The target is a VOC family protein from Sphingomonadaceae.

Target sequence: MSSDEPPIGVTPILTVADSAAAAEFYKQAYGAIEVARMPANDGSRRIMHLRLVIGGSTLIVMDEFSDSASYGGGSVAPTDRNRTTVTLHLQVKDAASTWGAALDAGATIVVPMERQFWGELYGRVRDPSGHEWTIAQWMPD

Starting minibinder: GLEEVLEEVKKILEKYDFEIEFELISKDGKVLIVTFKKKGSKNKFSIDFNKKGNPKPLQIVFKSPDGSYEALKDLEEFEEKLEEYQ

Backbone model:
């Protein structure tokens, strides 16, 4: 089955220090399925494009290319001092189990998971690459 | 298991006049989440228990109504925290 045609719509691209390591985290924590991996054509071992599917949605991960105008014009991975301004919201059927898997895989707690007044079981983590995720499950009772 | 931890949490909460609003043990038995409040108050607390790999220690995270949180070593520290809110 061919997956060469990019999907219509919005697809996040996350810049990370090590796309292979990030992909392993997303596979372990979120059950991500890797569907493509394209190395940089610049003599380095960097990954220019790594495509994952999580719960039917597409996510792209790429290494830093701050030294190359060809790939992104200076995009950098988040750090403790330069936190991302984007949070990815992951809606799942079993947030408690996903939460445990994320922590096991090396995520750190930003907001501990608890049932919120609006009816969701909800928490927030920072993954080992520095990107932040809210993990939620609708539980209105 | 975390079922036994939950029963102990319930005993502690009753001792200090708190009531549970939400409790959940994950299907794989590795996560326990409890949200509670002091009777007569709108201030909500939570305490989360996460089992990390076998035989690693249980991770305990206590969250105060102001949104701050801290790791606790054991349930004795949990009781000490509840005493601070008496």
């Amino acid at each position: 089955m061919s997956s060469d045609e990019p999907p219509i719509g919005v697809t996040p691209i996350l810049t990370v220090a090590d796309s292979a390591a990030a992909a392993e985290f997303y596979k372990q924590a979120y059950g991500a399925i890797e569907v493509a991996r394209m190395p940089a054509n610049d003599g380095s071992r960097r990954i220019m494009h790594l495509r994952l599917v999580i719960g039917g949605s597409t996510l792209i991960v790429m290494d830093e290319f701050s030294d190359s105008a060809s790939y992104g014009g200076g995009s950098v991975a988040p750090t403790d001092r330069n936190r991302t301004t984007v949070t990815l919201h992951l809606q799942v059927k079993d947030a408690a189990s996903t939460w445990g898997a994320a922590l096991d895989a090396g995520a750190t707690i930003v907001v501990p998971m608890e049932r919120q007044f609006w009816g969701e079981l909800y928490g927030r983590v920072r993954d080992p690459s520095g990107h932040e995720w809210t993990i939620a499950q609708w539980m209105p009772d | 298991g975390l079922e036994e931890v939950l029963e102990e949490v319930k005993k502690i909460l009753e001792k200090y006049d708190f009531e549970i609003e939400f409790e959940l043990i994950s299907k794989d038995g590795k996560v326990l989440i409890v949200t509670f409040k002091k009777k007569g108050s709108k201030n909500k607390f939570s305490i989360d228990f996460n089992k990390k790999g076998n035989p690693k220690p249980l991770q305990i995270v206590f969250k105060s109504p102001d949104g701050s949180y801290e790791a606790l070593k054991d349930l004795e520290e949990f009781e000490e925290k509840l005493e601070e809110y008496q």

All structures and effects on binding described here come from computational prediction, and none has been measured in a laboratory.

## Design 1: F22R

F22, on the binder's first strand, rests against target residues R115, L121 and M139. With the swap F22R, the design is expected to be a much weaker binder, and it has no reliable predicted placement on the target. Arginine probably suits this patch poorly because it brings a positive charge to R115 and two hydrophobic side chains. The starting sequence remains the working design.

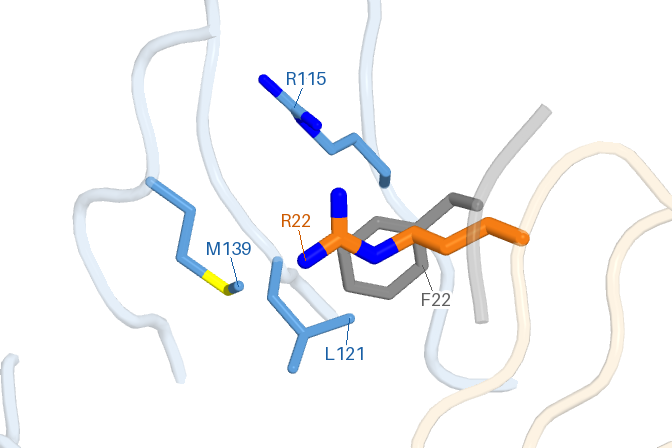
F22R beside target R115, L121 and M139, with the old side chain in gray, the new one in orange and target residues in blue. In every panel, a dashed line is a polar contact in that particular model; the text counts only contacts that most of the models share.

## Design 2: F22Q and T35N

F22Q replaces the same ring with a neutral amide, while T35N changes a second-strand residue that grazes target E114 and R115. The pair scores far below the working design, with no dependable pose. Losing the ring is a plausible cause, but this design cannot separate the two swaps.

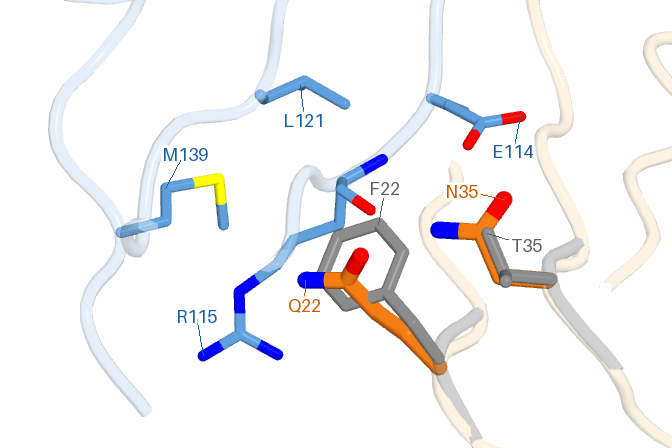
F22Q and T35N, laid onto the earlier pose, with target E114, R115, L121 and M139.

## Design 3: V31G

V31G removes a second-strand side chain that leans on A96 in a target helix. Predicted affinity falls sharply, and the binder's position becomes uncertain. Glycine may both leave a gap at the interface and loosen the strand, which valine's branched side chain tends to stabilize.

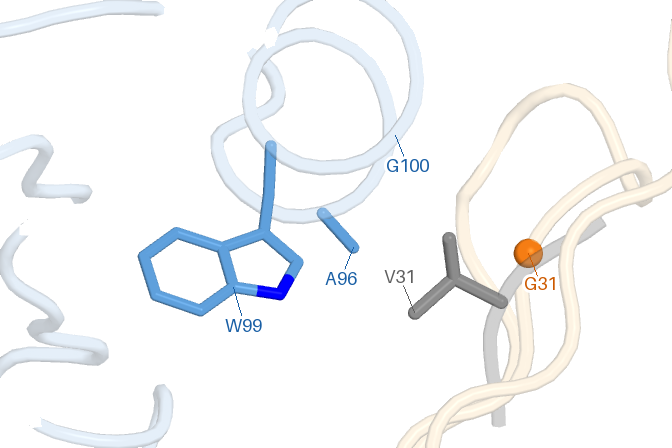
V31G near target A96, W99 and G100.

## Design 4: K27L

K27L alters a binder loop residue that only brushes target D94 and S97. The predicted effect is negative, and no clear binding arrangement emerges. Even with little direct contact, lysine may offer an attraction to the acidic D94 that leucine cannot.

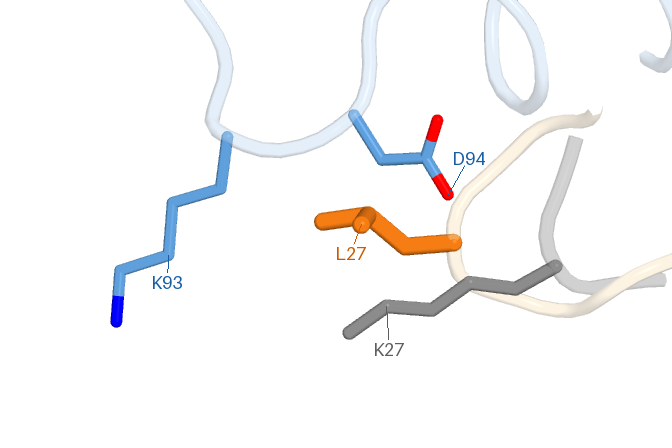
K27L near target K93 and D94.

## Design 5: L24V and Y69V

L24V shortens a first-strand residue that lightly touches target A96 and L121. Y69V replaces a fifth-strand tyrosine that lies against target I109 and P112 and hydrogen-bonds to the I109 backbone. The combination is computed to be strongly unfavorable and yields no trustworthy pose. Valine lacks tyrosine's reach and hydroxyl group, which could explain this, though L24V may contribute.

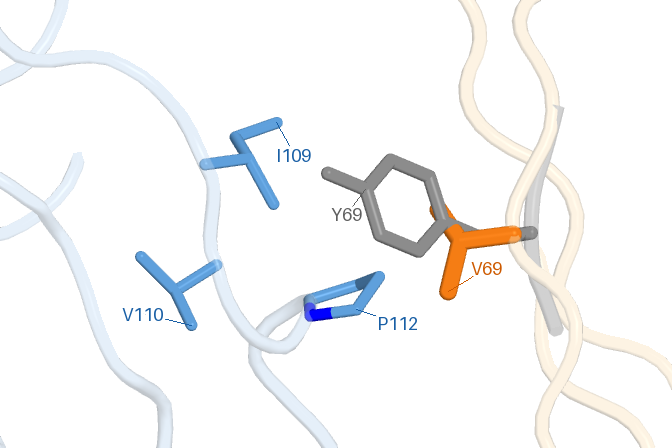
Y69V, laid onto the earlier pose, with target I109, V110 and P112.

## Design 6: V61W and Y69M

V61W enlarges a fourth-strand residue touching target P112, and Y69M replaces the neighboring tyrosine at target I109 and P112. This design scores below the working design, and its placement is unresolved. Tryptophan might crowd the proline, or methionine might fail to replace the ring and its hydrogen bond.

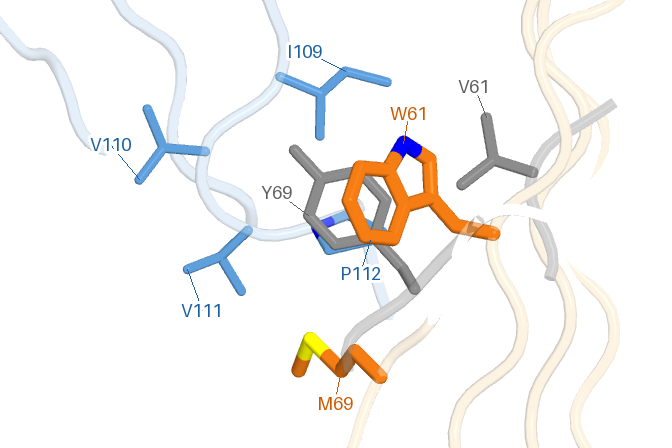
Y69M and V61W with target I109, V110, V111 and P112.

## Design 7: T35N

T35N now appears alone, at the threonine that grazes target E114 and R115. Predicted affinity rises sharply. N35 hydrogen-bonds to the backbone of target R115, and binder L24 gains contact with target M139. Asparagine's amide extends farther than threonine's hydroxyl, apparently enough to reach the main chain. The result also points to F22Q as the liability in design 2. T35N enters the working design.

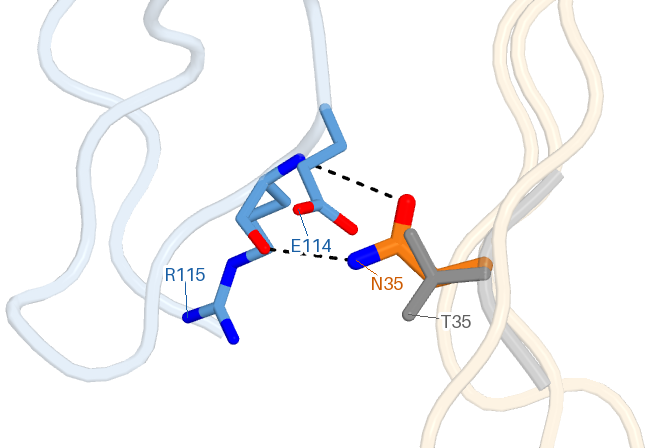
T35N beside target E114 and R115.

## Design 8: D48M

D48M replaces a third-strand aspartate that hydrogen-bonds to the backbone of target M113. The swap is computed to be favorable. Methionine gives up that bond and makes only light contact with target W99, L103 and I109. Since these neighbors are hydrophobic, the benefit may come more from removing a charge than from new packing: one hydrogen bond does not always repay the cost of stripping water from a carboxylate. The working design now carries T35N and D48M.

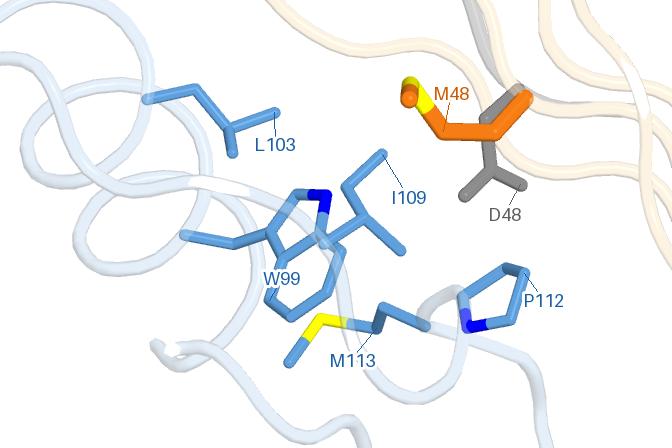
D48M among target W99, L103, I109, P112 and M113.

## Design 9: N35Y and N50Q

N35Y puts a large ring where asparagine bonds to the target's R115 backbone. N50Q lengthens a third-strand residue that currently hydrogen-bonds to target D104. The predicted effect is strongly negative, leaving no well-defined complex. Hydrogen bonds depend on distance and angle, so either swap could have spoiled one.

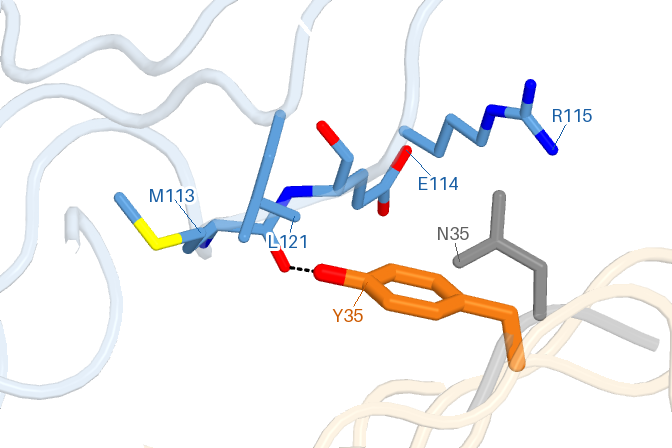
N35Y with target M113, E114, R115 and L121.

## Design 10: K63A

K63A trims a fourth-strand lysine that lies against target E114 and forms a salt bridge with it. The result is expected to be a far weaker binder. A63 makes no consistent target contact, and the bond from binder N50 to target D104 also disappears. The charge pair seems to be an important anchor, perhaps helping to align other parts of the interface.

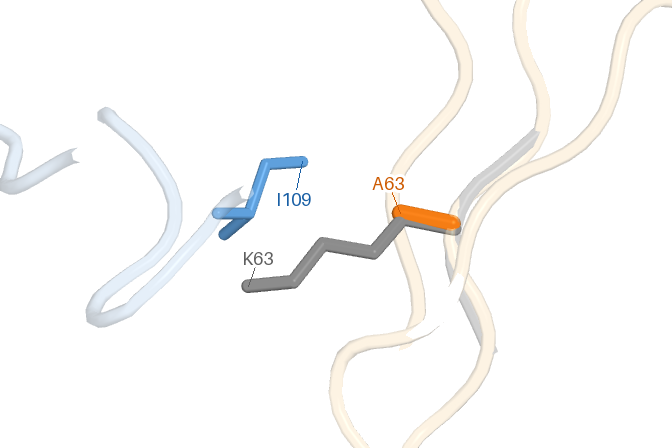
K63A, with the old binder laid onto the new pose and target I109 drawn.

## Design 11: M48E and V61S

M48E places an acid where methionine skims target W99, L103 and I109, while V61S makes the residue against target P112 smaller and polar. Predicted affinity falls steeply. E48 does hydrogen-bond to W99, and S61 still touches P112. Binder V31 and N50 gain contacts with target W99 and L103, but binder L24, S26 and K27 each lose contact elsewhere. A charge in the hydrophobic patch may cost more than its new bond returns, although the serine could share the blame.

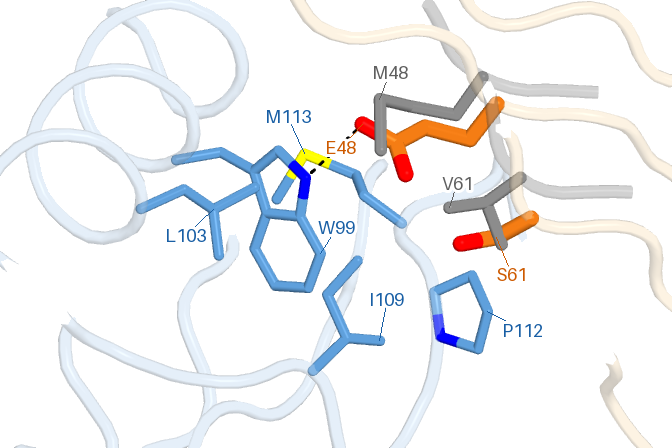
M48E and V61S with target W99, L103, I109, P112 and M113.

## Design 12: M48K

M48K brings a positive charge to the same position beside target W99, L103 and I109. It scores far below the working design and gives no reliable pose. Methionine has now outscored both aspartate and lysine in single swaps, suggesting that this patch disfavors charge of either sign.

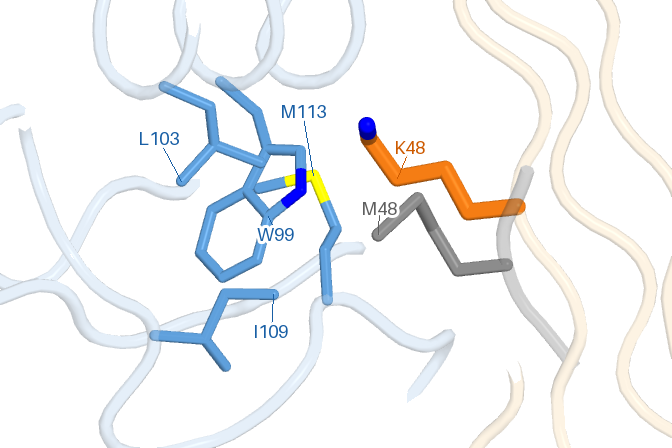
M48K near target W99, L103, I109 and M113.

## Design 13: N35D

N35D turns the amide bonded to the target's R115 backbone into an acid of similar shape. The swap is computed to be highly unfavorable. The backbone bond survives, but D35 sits close to the negatively charged target E114. Binder S46 loses its hydrogen bond to E114, and binder I33 and V61 lose contact with target L121 and P112, respectively. Repulsion is the likely cause, showing why a preserved hydrogen bond must be judged together with nearby charges.

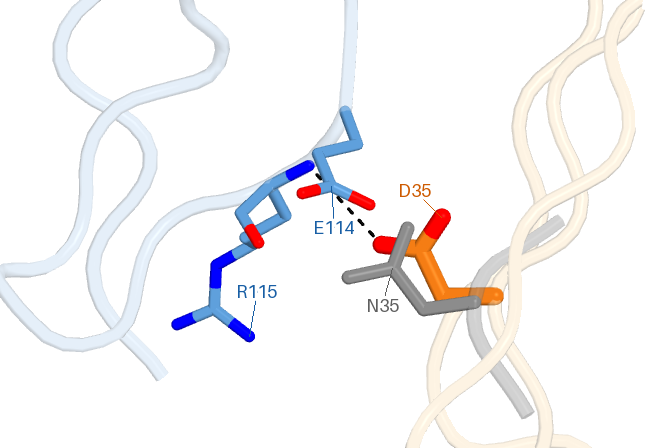
N35D beside target E114 and R115.

## Design 14: F22W

F22W enlarges the ring resting on target R115, L121 and M139. Predicted affinity is essentially unchanged. W22 keeps the same partners, while binder V61 gains contact with target I109 and binder I33 loses target L121. The patch appears to accept a larger aromatic without rewarding it, so the working design keeps F22.

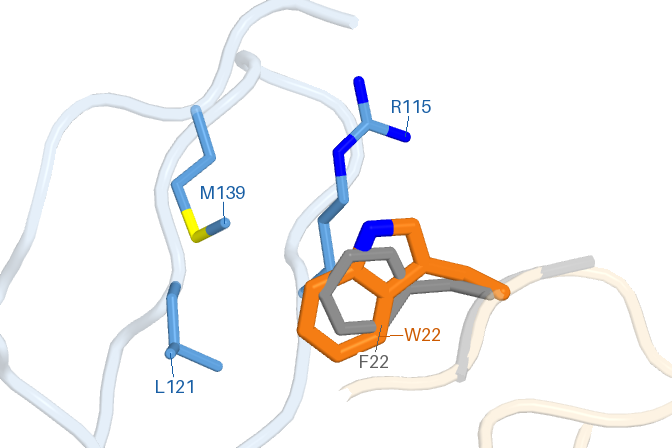
F22W with target R115, L121 and M139.

## Design 15: F22S

F22S leaves a small polar side chain in place of the ring at target R115, L121 and M139. The predicted effect is large and negative. S22 merely grazes R115, and binder I33 loses target L121. New contacts from binder L24 to target L121 and binder D28 to target S97 do not compensate. Taken together, the swaps at position 22 suggest a need for a broad, nonpolar ring.

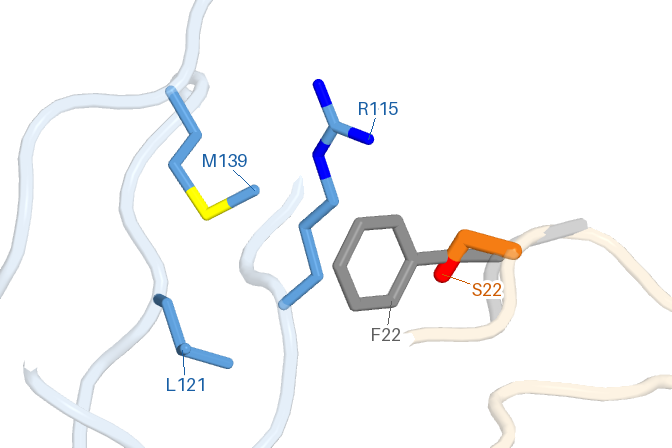
F22S with target R115, L121 and M139.

## Design 16: Y69E

Y69E substitutes an acid for the tyrosine that covers target I109 and P112 and bonds to the I109 backbone. This design is expected to be a much weaker binder. E69 finds no lasting partner and the binder shifts: its F22 and L24 lose target M139, while new contacts form, including a bond from its K27 to the target's K93 backbone. The ring probably helps hold the binder in register on a nonpolar surface that offers glutamate little.

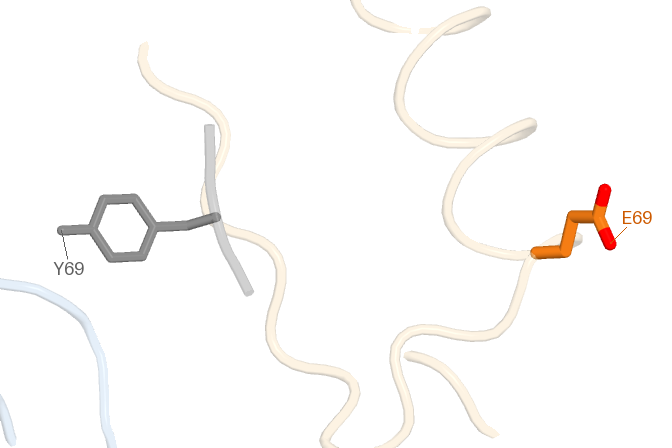
Y69E, with the old binder laid onto the new pose and no target residue close enough to draw.

## Design 17: N50H and G53K

N50H changes the residue hydrogen-bonded to target D104, and G53K adds a side chain at a binder loop position with no regular target contact. The pair scores above the working design. H50 keeps a bond to D104 and also lies against D104 and target L103. K53 touches D104 and bonds to it through its own backbone. Elsewhere, binder V31 gains target W99 and binder S26 loses target S97.

Fuller coverage of this target helix may explain the gain, though neither swap can be credited alone. Both join the working design.

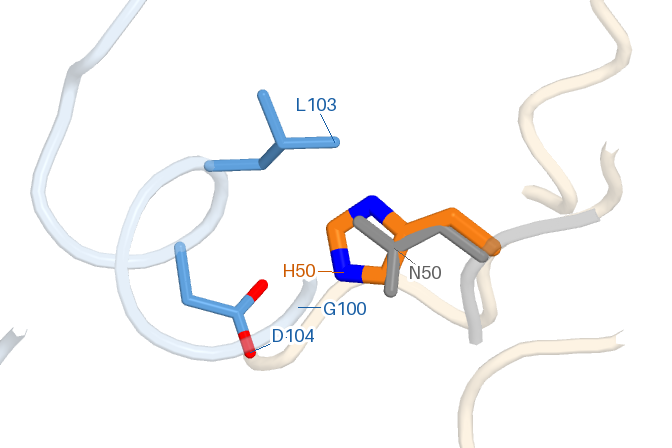
N50H near target G100, L103 and D104.

## Design 18: I33V and F45Q

I33V shortens a second-strand residue nestled against target M113, E114 and L121. F45Q replaces a third-strand ring that scarcely reaches target E114. Predicted affinity falls, although both positions keep their partners. Binder K53 loses its bond to target D104, while binder K30 gains a salt bridge there and binder L24 reaches target L121. These mixed changes do not clearly explain the outcome.

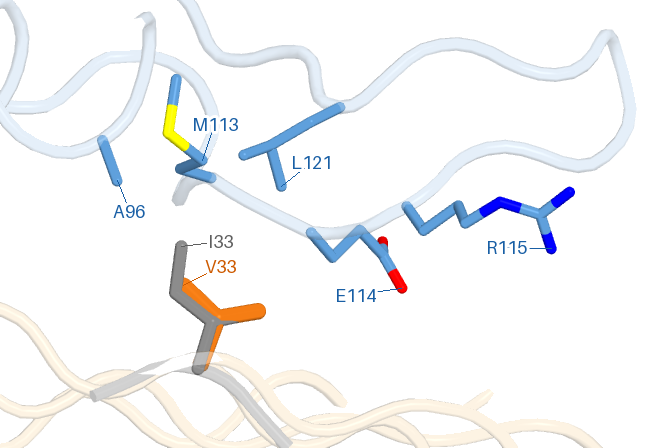
I33V with target A96, M113, E114, R115 and L121.

## Design 19: D28A and Y69W

D28A trims a loop residue that brushes target S97. Y69W enlarges the ring that now touches target I109, V110 and P112 and bonds to the I109 backbone. The design scores about level with the working design. W69 still covers I109 and P112 but bonds to the V110 backbone instead. Binder K30 gains a salt bridge to target D104, while binder K53 loses its bond there and binder K27 loses target D94. Another aromatic hydrogen-bond donor seems acceptable at position 69, at least alongside D28A. Neither swap is carried forward.

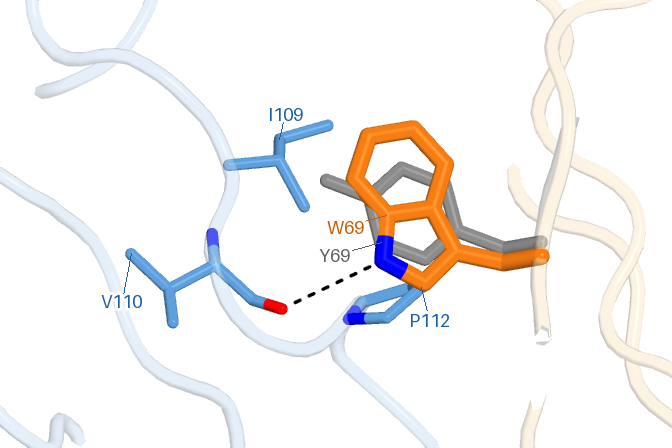
Y69W with target I109, V110 and P112.

## What the target favors

The best overall is design 17, which carries T35N, D48M, N50H and G53K. It scores far above the starting minibinder, and its interface is predicted with confidence.

Final sequence: GLEEVLEEVKKILEKYDFEIEFELISKDGKVLIVNFKKKGSKNKFSIMFHKKKNPKPLQIVFKSPDGSYEALKDLEEFEEKLEEYQ

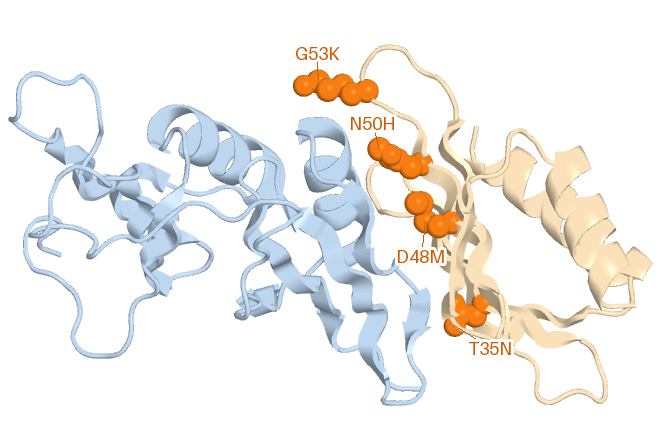
The final complex, with the target in pale blue, the binder in pale orange and side chains that differ from the start as orange spheres.

The predictions favor aromatic anchors at binder positions 22 and 69. Phenylalanine or tryptophan suits position 22, facing target R115 and M139. Position 69 prefers a ring that can cover target I109 and P112 and bond to the nearby backbone, meaning tyrosine or possibly tryptophan.

Around target E114 and R115, they favor a lysine at binder position 63 for the salt bridge and a neutral asparagine at 35 for the backbone bond. Along the target helix, they favor valine at binder position 31 and uncharged methionine at 48, with the binder's H50 and K53 together engaging target D104. Lysine is also preferred to leucine at binder position 27, near target D94.

The predictions argue against nonaromatic residues at binder positions 22 and 69, glycine at 31, an acid at 35, a charge at 48 and loss of the lysine at 63. Hydrogen bonds appear to help most when the side chain making them also suits the charge and polarity of its surroundings.